The target is a DUF3293 domain-containing protein from Pseudoalteromonas, or possibly one domain of it.

Target sequence: MENNESSLWEIYQSVALTPLRQQKTGSITMLLSVWNANGVKRTRLQNRLLARKVTKHLALKGIKYYQVWGGSESMDYRELTLVFQVKNLSQIKRFAEFAEQNAFYFVKRGQLYLANTRVNQKALKLGQLKEHTKRYPTRLLMLGKNQAVAE

Starting binder, an 84-residue minibinder: SEEHEEAERRARSVLNRLLKAAVKAGRWYLAMRVVTVLKGGENVIDDLRRRARRARSTVAAAGVTQSEVSDALDVLRRAYRRRR

Predicted complex (target, then binder):
Amino acid sequence: MENNESSLWEIYQSVALTPLRQQKTGSITMLLSVWNANGVKRTRLQNRLLARKVTKHLALKGIKYYQVWGGSESMDYRELTLVFQVKNLSQIKRFAEFAEQNAFYFVKRGQLYLANTRVNQKALKLGQLKEHTKRYPTRLLMLGKNQAVAE
Amino acid sequence: SEEHEEAERRARSVLNRLLKAAVKAGRWYLAMRVVTVLKGGENVIDDLRRRARRARSTVAAAGVTQSEVSDALDVLRRAYRRRR
């Protein structure tokens, strides 16, 4: 398999995240993008429909979630990212498959990990979550709600 | 044909070099557009051409010229249309 997705894999390692809420000790937190499925640019409508599909699925399962942004350090590129608790890593992979994402993140004991949805390989530890977390002016993030990909 | 396949391989090589440079530069938009085109996304070729023109230092870092990028995109567009 050509490693084109490993090239995006490299940029995913530099993800910036808006702050997460306080996490419970001993839990695993999934960070699941719901835009640009399979690492391919999608239309605004496609992204909205995918996000609705996944959030409806979580709601039907009684899973509480909230939203953050994940993307470039400046957040000039960012994807809507759902945050929710999971019991184990196999559950995480099933959610990522349902969301049509080639990769996803999770947090365990304050450490951020990047995982491949498609290939069975060990998740990559990216360091402490706080090292990937950055605060942004609310005004900047609200402007992006209308056109997050800066088109 | 053998000529078409070789031209396509060369075009993909140019785009893969651009992809590596875009990733190194942290240019998420450019990188995603390159990946989209490599995966058959004919509809974003014009957008990728425009973004590459604006990303002169990234193209230079990739070791390719602006005309090489544009030519590679034309080759891929033709290849994708032959498969339809």

The site spans a helix near the target's N-terminus (N4 to I11), the loop from N38 to K41, and a patch around S72 and Y77. The binder initially meets it with its first two helices. All structures and binding outcomes here are computed, and none is measured. Each round alters the parent, the best design so far, which is replaced only when predicted binding improves. Substitutions always refer to the binder.

## Round 1

Problem: What does N43->Y + R50->S, both in helix 3, do to the starting design?

Solution: Predicted binding is improved, and the variant becomes the parent. Neither original residue has a lasting contact with the target. Y43 now hydrogen-bonds to the backbone of target K41, while S50 stays uninvolved. Binder M32 also gains contact with target V40, and binder V44 with K41. The longer reach of tyrosine is a plausible cause, though the substitutions are not tested separately.

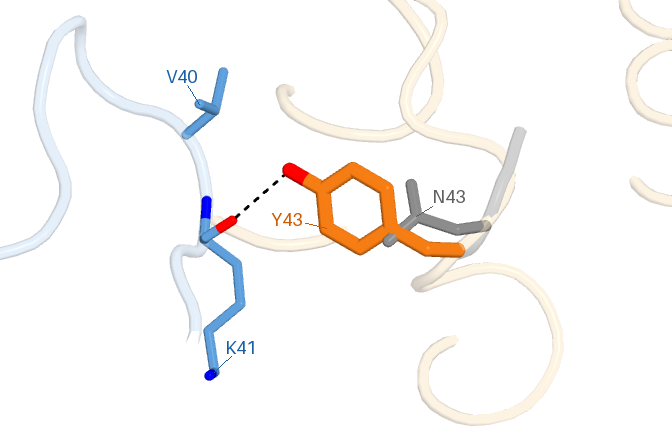
N43->Y beside target V40 and K41, with the old side chain gray, the new one orange and target residues blue. Dashes in these pictures mark polar contacts in a single prediction; the discussion ignores those that don't recur across predictions.

## Round 2

Problem: How does the parent respond to H4->D in helix 1 + W28->H in helix 2?

Solution: Predicted binding is greatly reduced, and the binder cannot be placed reliably. H4 has no regular target partner, whereas W28 covers target I11, Y12, V15, G71, S72 and Y77. A smaller ring may give up some of that surface, but the pair does not establish which substitution is responsible.

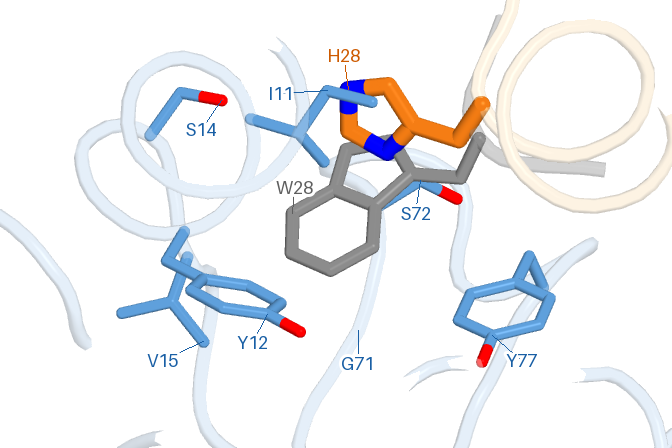
W28->H among target I11, Y12, V15, S72 and Y77.

## Round 3

Problem: What follows from W28->H + Y29->N in helix 2 + R54->G in helix 3?

Solution: Predicted binding is sharply reduced, with no dependable placement. Besides the tryptophan, this removes Y29, which lies against target D76, Y77 and A148 and hydrogen-bonds to the backbones of D76 and A148. R54 makes no persistent contact, but glycine could weaken its helix.

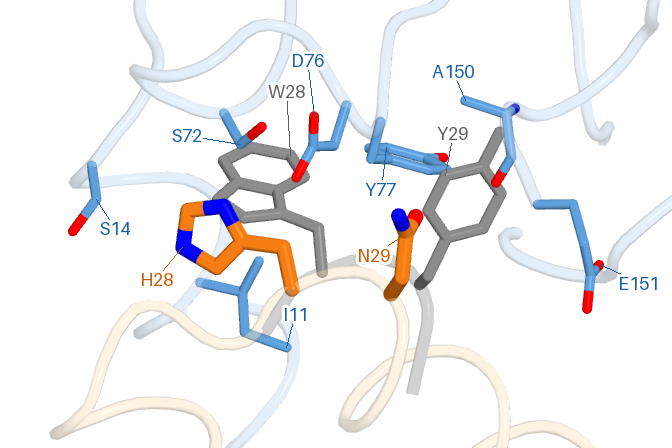
W28->H + Y29->N near target I11, S72, D76 and Y77.

## Round 4

Problem: What is the effect of W28->H + Y29->S + R33->D, all in helix 2?

Solution: Predicted binding is greatly improved, making this the new parent. H28 keeps contact with target I11, S72 and Y77, and S29 trades the tyrosine's contacts for a hydrogen bond to target Q147. R33 had put a positive charge beside target K41, and D33 forms a salt bridge there instead.

Turning repulsion into attraction is the likeliest explanation, although it is not isolated. The gain comes even as binder T36 and V44 lose side-chain packing with K41 and binder R51 brings a like charge near it. Histidine at 28 is evidently acceptable in this setting.

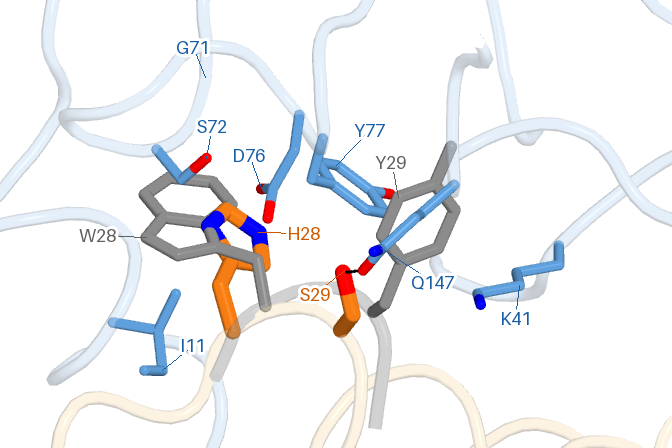
W28->H + Y29->S with target I11, K41, Y77 and Q147.

## Round 5

Problem: How does T36->E + L38->F, both in helix 2, fare?

Solution: A large reduction in predicted binding follows, and the binding geometry becomes uncertain. T36 rests against target V40 and hydrogen-bonds to the backbone of K41, a close fit that a longer, charged glutamate may not reproduce. L38 only grazes target N4.

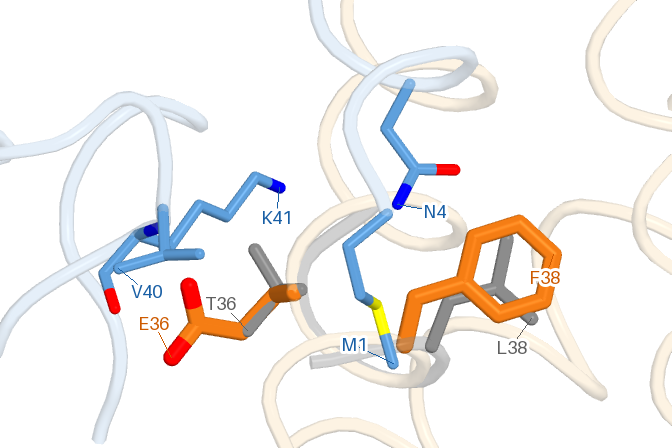
T36->E + L38->F overlaid on the parent's pose, near target N4, V40 and K41.

## Round 6

Problem: What happens with L19->F + K39->I + R51->L, one in each helix?

Solution: Predicted binding is much reduced, and no convincing complex emerges. K39 forms a salt bridge with target E5 and a hydrogen bond to the backbone of N38, and isoleucine's side chain can make neither. L19's fit against target N4 and S7 may also suffer. Removing R51's charge near target K41 does not compensate.

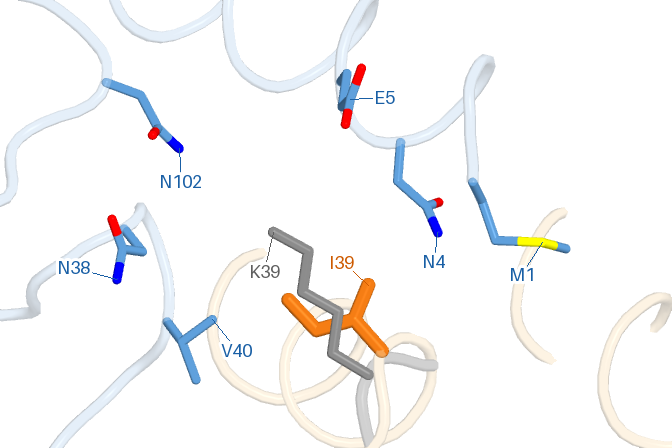
K39->I near target E5, N38 and V40.

## Round 7

Problem: Where does H28->V + M32->Y, both in helix 2, leave the design?

Solution: Predicted binding is essentially unchanged, so the parent stays. V28 touches the same target residues as histidine: I11, S72 and Y77. Y32 keeps methionine's contacts with target L8, K41 and Y77, exchanging V40 for I11 and G39, and binder Y43 picks up target V149. These two positions seem to accept different shapes that cover similar surface.

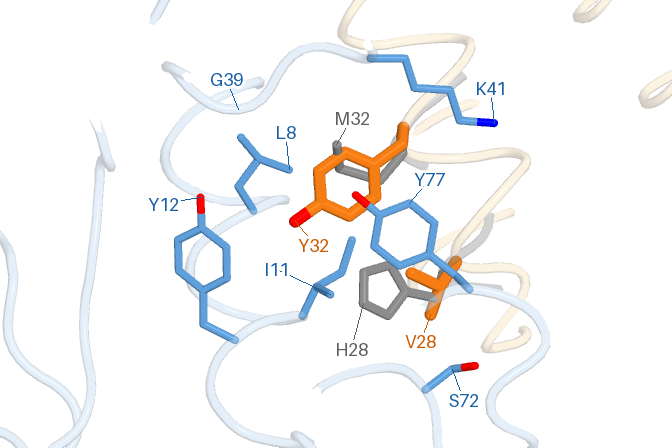
H28->V + M32->Y among target L8, I11, K41 and Y77.

## Round 8

Problem: What comes of R12->F in helix 1 + D33->Q + V35->T in helix 2?

Solution: Predicted binding is heavily reduced, leaving the binder's position unresolved. Neutral glutamine cannot keep D33's salt bridge with target K41. Threonine puts a hydroxyl where V35 meets target N4 and the nonpolar L8. Either could matter, while R12 has no stable target contact to lose.

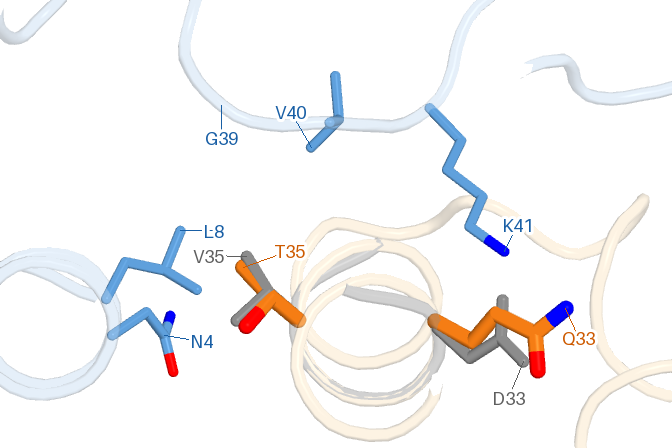
D33->Q + V35->T superimposed on the parent's pose, with target N4, L8 and K41.

## Round 9

Problem: How does L19->R in helix 1 + D33->S in helix 2 affect binding?

Solution: Predicted binding is strongly reduced, and the binder shifts on the target. R19 hydrogen-bonds to target S7 but loses leucine's contact with N4. S33 hydrogen-bonds to target K41 in place of the salt bridge, which suggests that a neutral partner is a poor replacement for a charged one here.

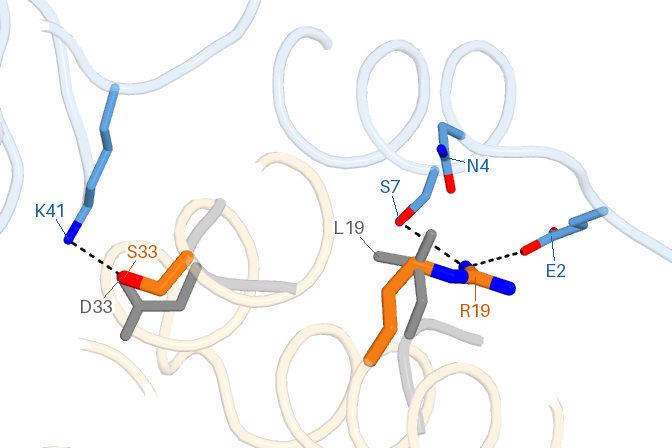
L19->R + D33->S beside target N4, S7 and K41.

## Round 10

Problem: What does H28->M + S29->T + T36->I, all in helix 2, bring?

Solution: The result is greatly reduced predicted binding, without a trustworthy arrangement. Isoleucine lacks the hydroxyl T36 can offer the backbone of target K41. Threonine might disturb S29's bond to target Q147, and methionine might sit differently from H28 against target I11 and Y77. Their shares cannot be separated.

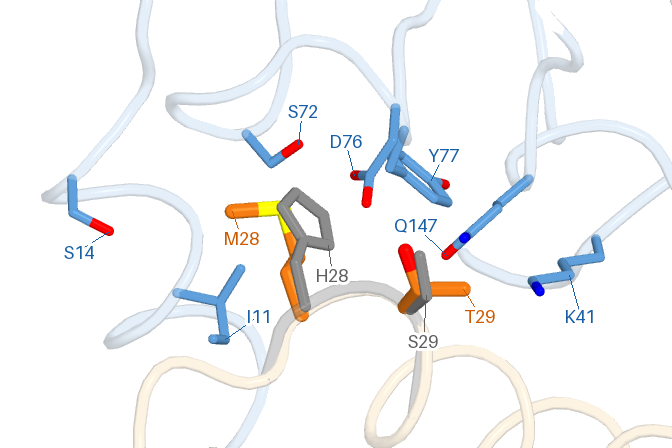
H28->M + S29->T placed on the parent's pose, near target I11, Y77 and Q147.

## Round 11

Problem: What is the outcome of N16->G in helix 1 + D33->H + K39->E in helix 2?

Solution: Predicted binding is severely reduced, and the binder finds no clear seat. The residues behind both salt bridges are replaced: position 33 loses its negative charge opposite target K41, and E39 would likely repel target E5. N16 has no sustained target contact, though glycine may loosen the helix.

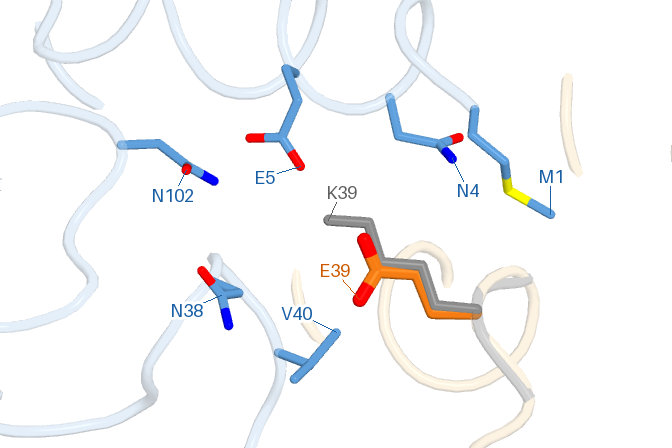
K39->E laid over the parent's pose, beside target E5, N38 and V40.

## Round 12

Problem: How does helix 1 take N16->F + L19->W + V23->Y?

Solution: Predicted binding is reduced by a wide margin, with no reliable docking. L19 lies against target N4 and S7, and V23 against S7, E10 and I11. Large aromatic rings may crowd this meeting of two helices. N16 contributes no regular contact.

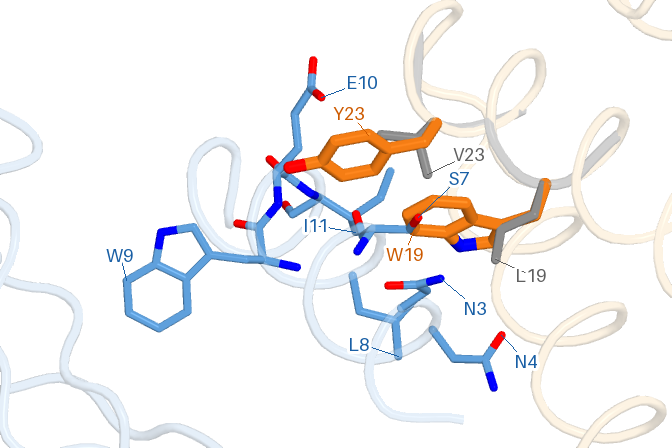
L19->W + V23->Y mapped onto the parent's pose, along target N4, S7, E10 and I11.

## Round 13

Problem: What results from T36->V + K39->Y in helix 2?

Solution: Predicted binding is again greatly reduced, and the complex is poorly defined. Valine matches threonine's shape but has no hydroxyl for the backbone of target K41. Tyrosine lacks lysine's charge for target E5. Both original residues touch target V40, but nonpolar contact alone probably cannot do their job.

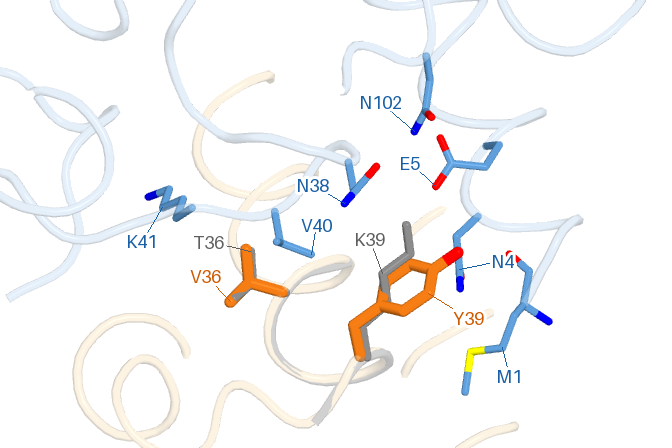
T36->V + K39->Y set on the parent's pose, near target E5, N38, V40 and K41.

## Round 14

Problem: What does V23->N + K39->Q + R51->M, one in each helix, do?

Solution: The variant shows much reduced predicted binding and an altered pose. N23 exchanges valine's packing for a hydrogen bond to the backbone of target S7. Q39 still touches target V40 but loses the bonds to E5 and N38, plausibly a major cost. M51 only brushes target Q147. Binder M32 also loses target K41, and binder V35 loses target N4.

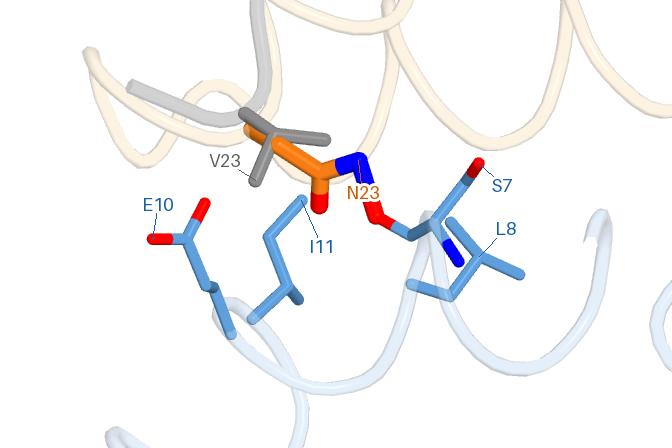
V23->N beside target S7, L8, E10 and I11.

## Round 15

Problem: How does G26->W, in the loop between helices 1 and 2, + R51->L in helix 3 turn out?

Solution: Predicted binding is reduced. W26 reaches target E10, I11 and S14, where glycine had no lasting contact, and L51 removes the like charge near target K41 without finding a partner. Binder T36 and V44 gain packing with K41 while M32 loses it. These contacts do not explain the decline, though the loop may need glycine's flexibility.

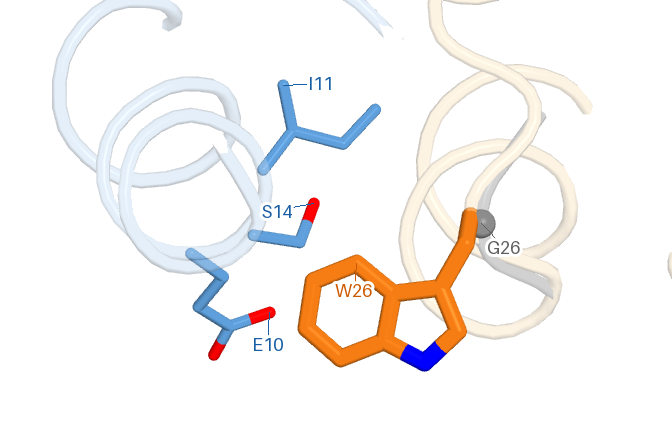
G26->W next to target E10, I11 and S14.

## Round 16

Problem: What happens under D33->H in helix 2 + R51->E in helix 3?

Solution: Predicted binding is reduced substantially. H33 touches and hydrogen-bonds to target K41, and binder Y43 adds packing there, but the salt bridge is gone. E51 makes no consistent target contact. A negative charge apparently needs to be well placed to serve this lysine.

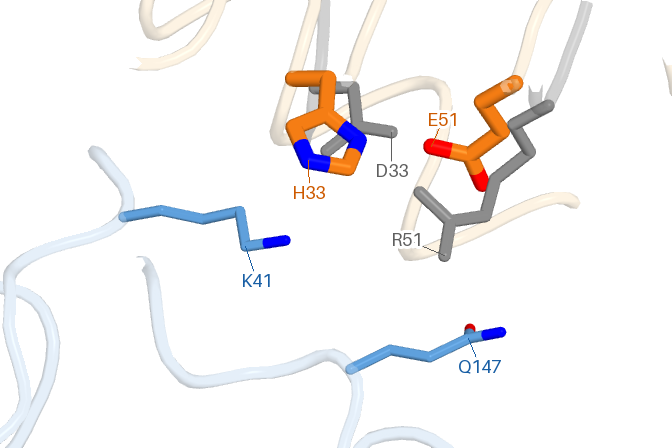
D33->H + R51->E with target K41 and Q147.

## Round 17

Problem: What is the effect of H28->W + S29->H + D33->I, all in helix 2?

Solution: Predicted binding is greatly reduced. W28 regains target Y12, V15 and G71. H29 touches target K41, Y77 and Q147, bonding to the backbone of Q147. I33 hardly reaches K41, which pairs with binder D47 instead. Neither the broader contact nor the alternative salt bridge seems to make up for losing D33.

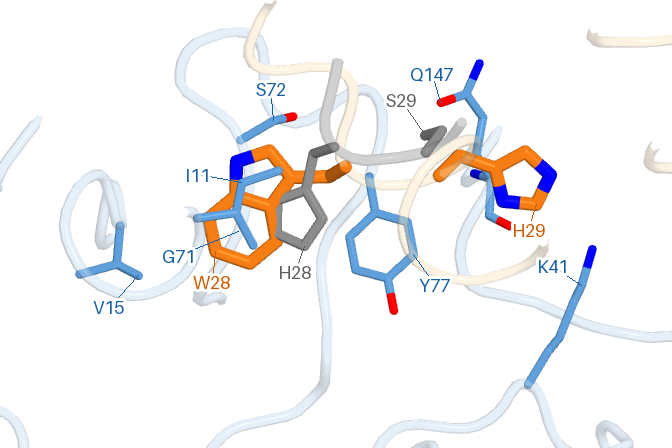
H28->W + S29->H among target I11, K41, Y77 and Q147.

## What the target wants

The best design is the one from round 4, carrying W28->H + Y29->S + R33->D + N43->Y + R50->S. Its interface is confidently modelled, and its predicted binding is greatly improved over the start.

Final sequence: SEEHEEAERRARSVLNRLLKAAVKAGRHSLAMDVVTVLKGGEYVIDDLRSRARRARSTVAAAGVTQSEVSDALDVLRRAYRRRR

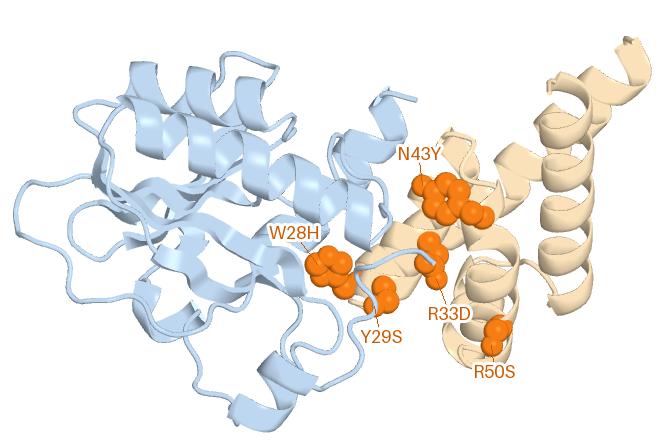
The final complex, with the target pale blue, the binder pale orange and side chains that differ from the start as orange spheres.

The predictions favor two matched charges on helix 2: binder D33 opposite target K41, and binder K39 opposite target E5. Every variant replacing either has much reduced predicted binding, although each carries other substitutions too. They also favor hydrogen bonds to the target's loop backbone, from binder T36 and Y43 to K41 and from K39 to N38, along with a small polar binder residue, S29, facing target Q147.

Against the target's N-terminal helix, the predictions favor modest nonpolar side chains at binder positions 19, 23 and 35. Positions 28 and 32, near target L8, I11 and Y77, look more permissive, accepting histidine with methionine or valine with tyrosine.

The predictions argue against trading either salt bridge for neutral contacts, removing the hydroxyl at binder position 36, or putting bulky aromatics at 19 and 23. Binder R51 looks unfavorable beside target K41, yet no variant replacing it improves predicted binding, and touching more of the target does not by itself make a better design.